# An antibody Fv against O27280

The surface in question on the target, UniProt protein O27280, consists of two loops and part of a helix, with charged side chains lying beside hydrophobic ones. All complexes here are computer models, so both structures and binding outcomes are predictions, not measurements.

Target: MDSMNVPEVLEIKRIVEESESVKTFIFSWDFRREVRPGQFVMVWDFRDEKPMSVSLIDPVRSEIGISIRRVGEFTDRVHGLSEGDLLGIRGPYGRGFELMGRDILLVGGGIGMAPLAALADEATARGMRVDALVAARTADELLFLDRLEAAGVNISTCTDDGSCGFKGFAHERLLTLEENHDMAAVCGPEPMMFQVMRILDERDVPAQLSLERYMKCAVGICGQCCLDDTGFRVCAEGPVFWSQELSRVREFGRYRRDPAGRRVPW

Starting design: VH: QVQLQQSGPGLVKPSQTLSLTCAISGDSVSSDSAAWNWIRQSPSRGLEWLGRTYYTSKWYDDYAVSVKSRITINPDTSKNQFSLQLNSVTPEDTAVYYCAREYPGDLYGMDVWGQGTLVTVSS VL: QSVLTQPPSASGTPGQRVTISCSGSSSNIGSYYVYWYQQLPGTAPKLLIYGNNQRPSGVPDRFSGSKSGTSASLAITGLQAEDEADYYCQSYDSSLSGYVFGGGTKLTVL

Numbering runs sequentially along each chain.

## The antibody's binding loops

Q: Is the predicted effect on affinity positive, negative or null for heavy-chain L to Y at position 107, with light-chain S to H at 97 and Y to L at 99?

A: Null. Neither this variant nor the start settles reliably on the target, leaving no contacts to compare. The start remains the working design.

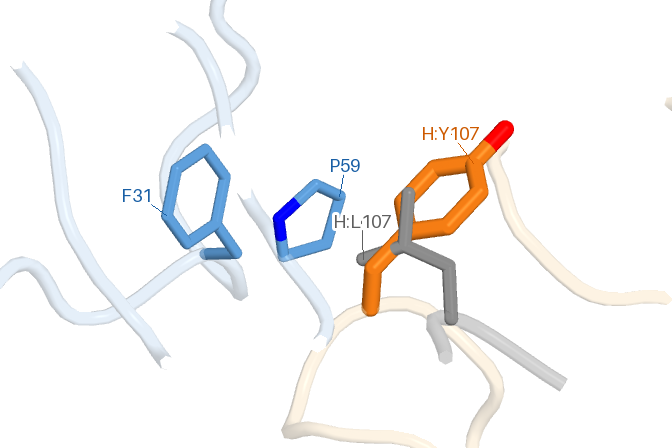
Heavy-chain L to Y at 107 with target F31 and P59 (old side chain gray, new orange, target blue). Here and below, any dashes link polar atoms that lie close in one sampled model; the text goes by what most predictions agree on, which may be fewer bonds.

Q: How does heavy-chain D to N at position 61 and L to Y at 107, with light-chain Q to W at 54, rate as a modification?

A: Highly beneficial to predicted binding, and this becomes the working design. A defined pose emerges: heavy-chain Y107 rests against target F31 and P59, and light-chain W54 against target A125 and R126. Heavy-chain N61 makes no lasting contact. The rings may anchor separate patches, but no mutation is isolated, and Y107 does not suffice in the previous combination.

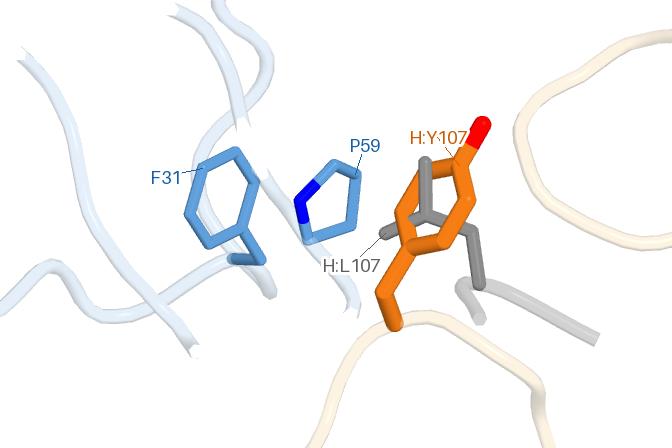
Heavy-chain L to Y at 107 with target F31 and P59.

Q: What happens to binding with heavy-chain D to W at position 106, plus light-chain Y to W at 32 and Y to K at 33?

A: Predicted binding is severely impaired, and the pose becomes uncertain. Beforehand, heavy-chain D106 lies against target R32, and light-chain Y32 against target R32 and R33. Light-chain Y33 touches target F31, R33 and E34 and hydrogen-bonds to the backbone of R32 and V35. Disturbing this cluster probably undoes the fit, though blame cannot be apportioned.

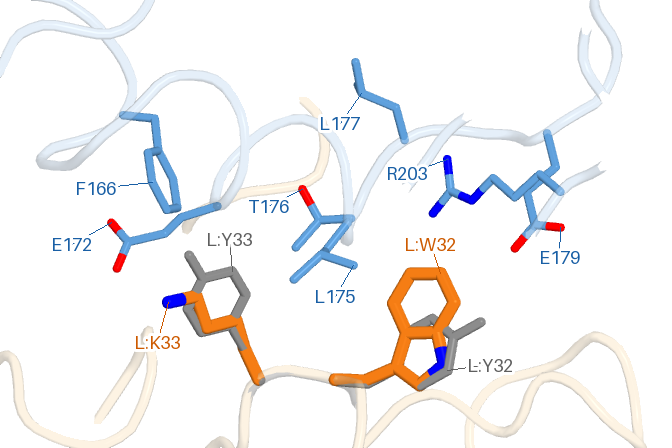
Light-chain Y to W at 32 and Y to K at 33, with the old binder overlaid on the new pose, near target F166, E172 and E179.

## The target helix and the loop around P59

Q: Does heavy-chain G to R at position 105, with light-chain W to R at 54, bring stronger binding than the working design's?

A: No, predicted binding weakens greatly. Heavy-chain G105 only grazes target S62, while light-chain W54 covers target A125 and R126. With both arginines, no dependable pose remains, and the contacts do not reveal why.

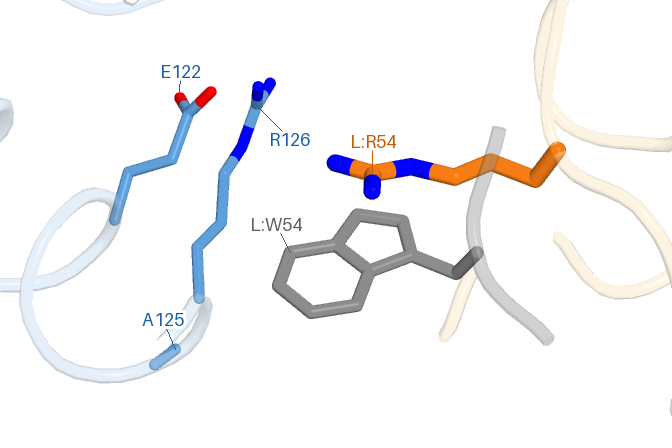
Light-chain W to R at 54 with target E122, A125 and R126.

Q: What do heavy-chain D to E at position 62 and G to S at 105, with light-chain N to D at 53, W to R at 54 and S to N at 94, do to the complex's strength?

A: They strengthen the modelled complex, and all five enter the working design. Heavy-chain E62, one carbon longer than aspartate, turns a glancing contact with target R32 into a salt bridge. Light-chain D53 replaces a hydrogen bond to target R126 with another salt bridge. Light-chain R54 lies along target R126 despite their like charges and hydrogen-bonds to the A125 backbone.

Heavy-chain S105 gains a hydrogen bond to the target P59 backbone, and light-chain N94 one to target S3, while heavy-chain Y107 leaves target F31. Better polar pairing plausibly explains the gain, but the credit is shared.

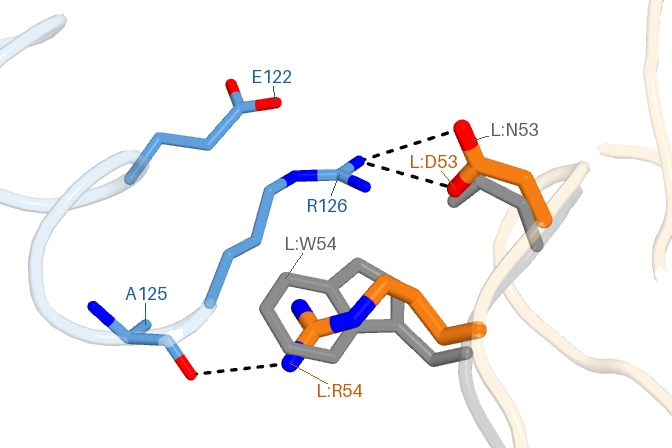
Light-chain W to R at 54 and N to D at 53 with target E122, A125 and R126.

Q: Is the effect of heavy-chain A to G at position 35 and S to R at 105 on predicted affinity positive, negative or null?

A: Essentially null, so the working design stands. Heavy-chain position 35 makes no stable contact either way. Heavy-chain R105 gives up the hydrogen bond to target P59, and light-chain R54 loses its packing against target R126. Heavy-chain D106 now meets target F31, perhaps compensating.

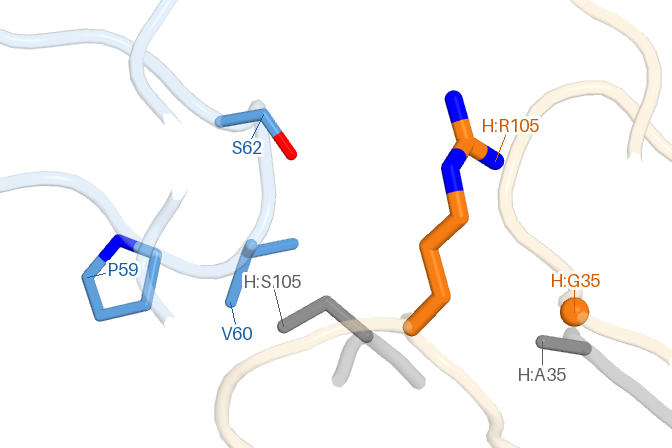
Heavy-chain S to R at 105 and A to G at 35 with target P59, V60 and S62.

## Around the two target loops

Q: How does heavy-chain N to Y at position 61, with light-chain Y to W at 35, rate for binding?

A: Most likely neutral, by prediction, and neither is kept. Light-chain Y35 brushes target F31, whereas W35 leans on target R32, apparently without net benefit. Heavy-chain position 61 still has no consistent target partner.

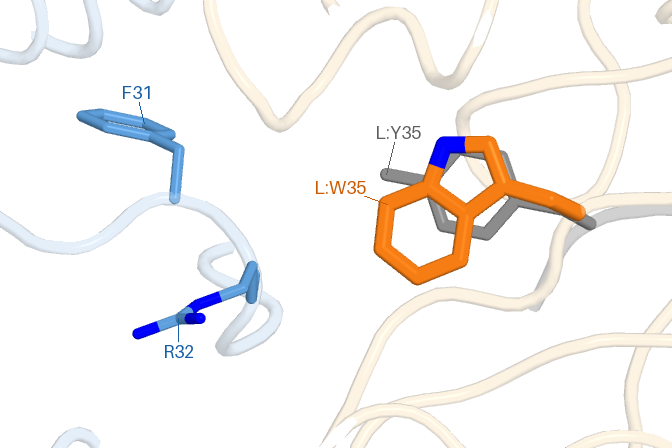
Light-chain Y to W at 35 with target F31 and R32.

Q: What do heavy-chain S to R at position 105 and light-chain Y to E at 99 do to binding?

A: They sharply impair predicted binding, leaving no trustworthy pose. Heavy-chain R105 is tolerated earlier, so suspicion falls on losing light-chain Y99, which lies against target R32. Glutamate could in principle pair with arginine, but it lacks the ring's broad packing surface.

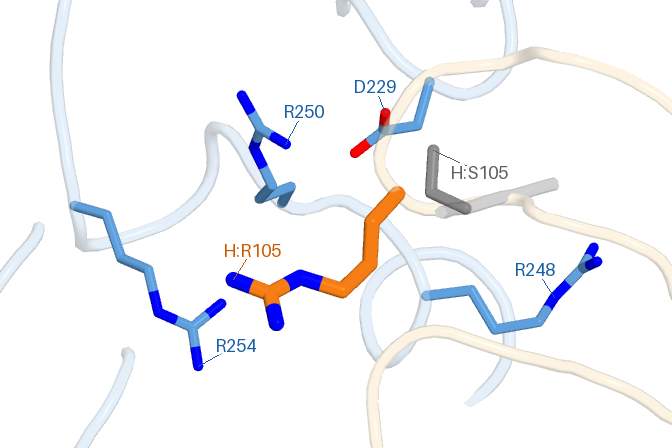
Heavy-chain S to R at 105, with the old binder overlaid on the new pose, near target D229, R248, R250 and R254.

Q: Do heavy-chain S to R at position 105 and Y to L at 108 give stronger binding than the working design's?

A: No; predicted binding roughly matches it, and the variant is set aside. The heavy chain loses S105's hydrogen bond to target P59 and Y108's packing against target P59 and V60. Heavy-chain D106 gains contact with target F31 and a backbone hydrogen bond with target R32, which may offset those losses.

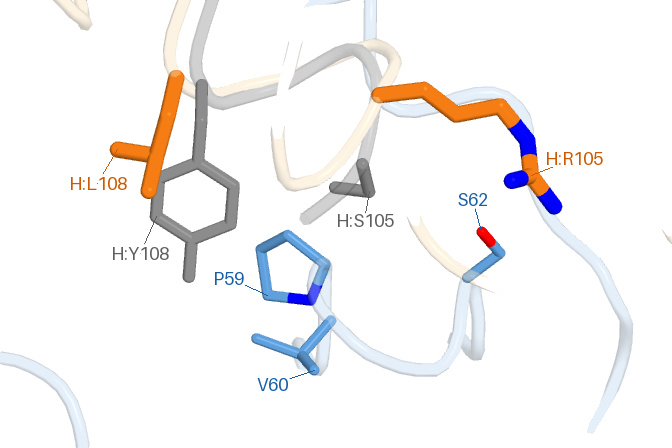
Heavy-chain S to R at 105 and Y to L at 108 with target P59, V60 and S62.

Q: What do heavy-chain S to R at position 105 and light-chain G to A at 98 do to the strength of the complex?

A: They strengthen it slightly in the model, and both join the working design. The hydrogen bond to target P59 again disappears as heavy-chain D106 reaches target F31. Neither new residue holds a target contact. Alanine might stiffen its loop beside light-chain Y99, but contacts alone do not explain the gain.

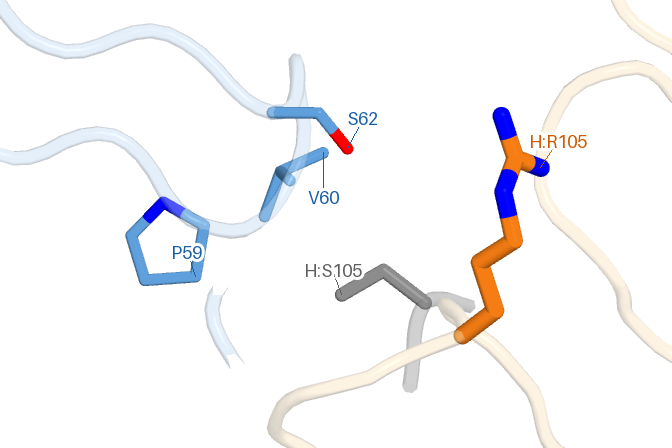
Heavy-chain S to R at 105 with target P59, V60 and S62.

Q: Is the predicted effect of heavy-chain P to H at position 104 and light-chain A to G at 98 positive, negative or null?

A: Slightly negative. Heavy-chain H104 reaches target V60, unlike the proline, while heavy-chain Y108 loses target P59 and V60. The cost could lie in this rearrangement or in added flexibility at light-chain position 98, which still makes no stable contact.

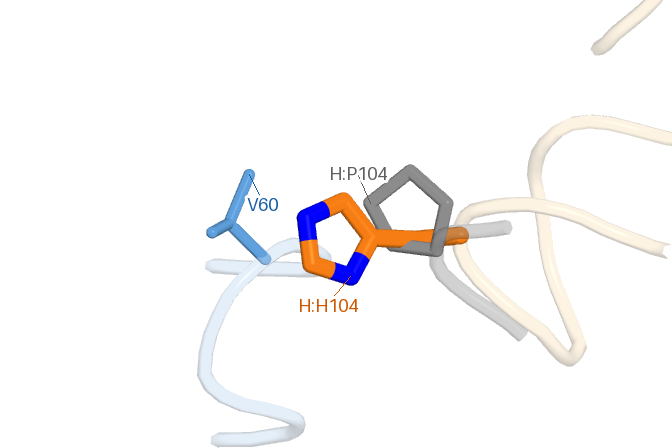
Heavy-chain P to H at 104 with target V60.

Q: How does heavy-chain A to Y at position 35, with light-chain A to G at 98, rate as a modification?

A: Very harmful to predicted binding. Neither position engages the target directly, yet heavy-chain D106 loses its packing against target F31 and R32. New contacts from heavy-chain R105 to target V60 and light-chain S26 to target D2 do not compensate. Since glycine is tolerated at heavy-chain position 35, tyrosine's bulk may be displacing the loop carrying D106.

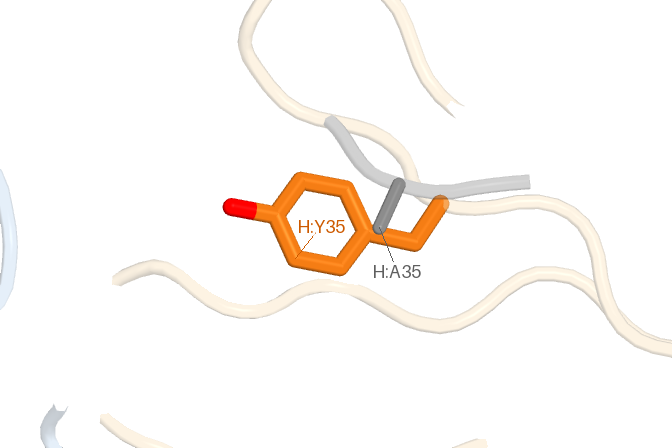
Heavy-chain A to Y at 35, with no target residue near enough to draw.

Q: What happens to binding with heavy-chain D to H at position 106 and light-chain A to G at 98?

A: Predicted binding is impaired. Heavy-chain H106 still touches target F31 but lacks aspartate's packing and salt bridge with target R32. That pairing seems worth the proximity to negatively charged target D30, although the light-chain mutation may contribute to the loss.

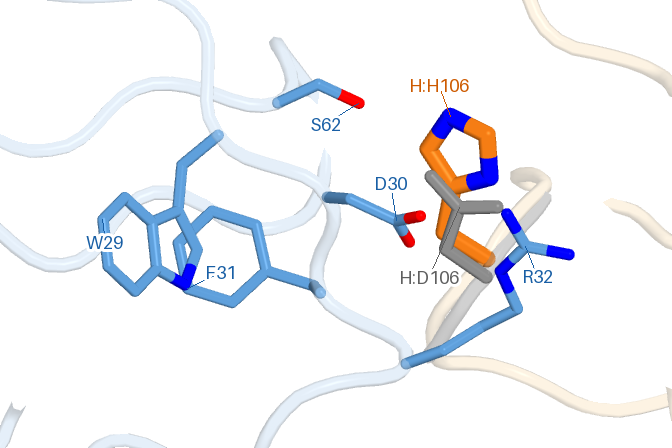
Heavy-chain D to H at 106 with target D30, F31 and R32.

Q: Does light-chain Y to Q at position 32 bring stronger binding than the working design's?

A: No, predicted binding weakens drastically, and here one mutation is responsible. Light-chain Y32 lies against target R32 and R33; with glutamine, no reliable pose forms. A flexible amide apparently cannot replace the flat ring against these arginines.

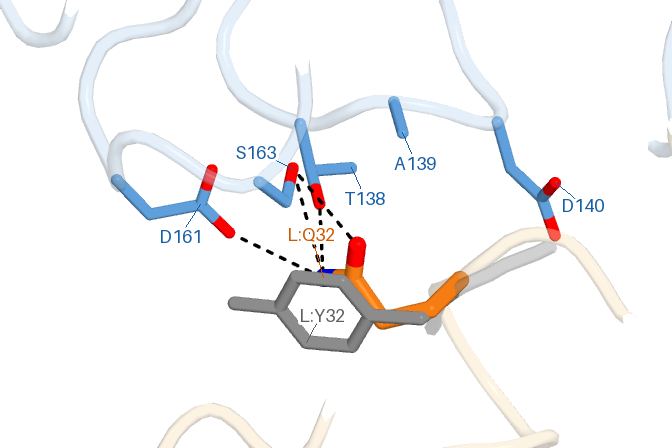
Light-chain Y to Q at 32, with the old binder overlaid on the new pose, near target T138, D140 and D161.

## The whole interface

The best design overall is the variant pairing heavy-chain R105 with light-chain A98, predicted to bind far better than the start. It also inherits heavy-chain N61, E62 and Y107 and light-chain D53, R54 and N94.

Final design: VH: QVQLQQSGPGLVKPSQTLSLTCAISGDSVSSDSAAWNWIRQSPSRGLEWLGRTYYTSKWYNEYAVSVKSRITINPDTSKNQFSLQLNSVTPEDTAVYYCAREYPRDYYGMDVWGQGTLVTVSS VL: QSVLTQPPSASGTPGQRVTISCSGSSSNIGSYYVYWYQQLPGTAPKLLIYGNDRRPSGVPDRFSGSKSGTSASLAITGLQAEDEADYYCQSYDNSLSAYVFGGGTKLTVL

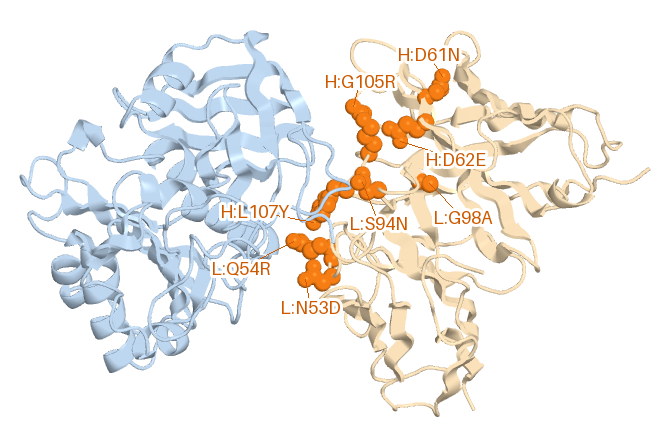
The final complex, with the target pale blue, the binder pale orange and side chains differing from the start as orange spheres.

The predictions favor surrounding target R32 with rings and acids: light-chain Y32, Y92 and Y99 for packing, and heavy-chain E62 and D106 for salt bridges. Light-chain Y33 grips the same loop, while light-chain N52 and K67 pair with target E34. At the helix, they favor acidic light-chain D53 facing target R126, alongside R54 hydrogen-bonding to the target backbone. Heavy-chain Y107 and Y108 cover the target's P59 and V60 patch, though Y108 appears replaceable.

The models argue most directly against giving up the ring of light-chain Y32. Combined mutations also caution against charged replacements for light-chain Y33 or Y99, removing the acid at heavy-chain position 106, and adding bulk at heavy-chain position 35.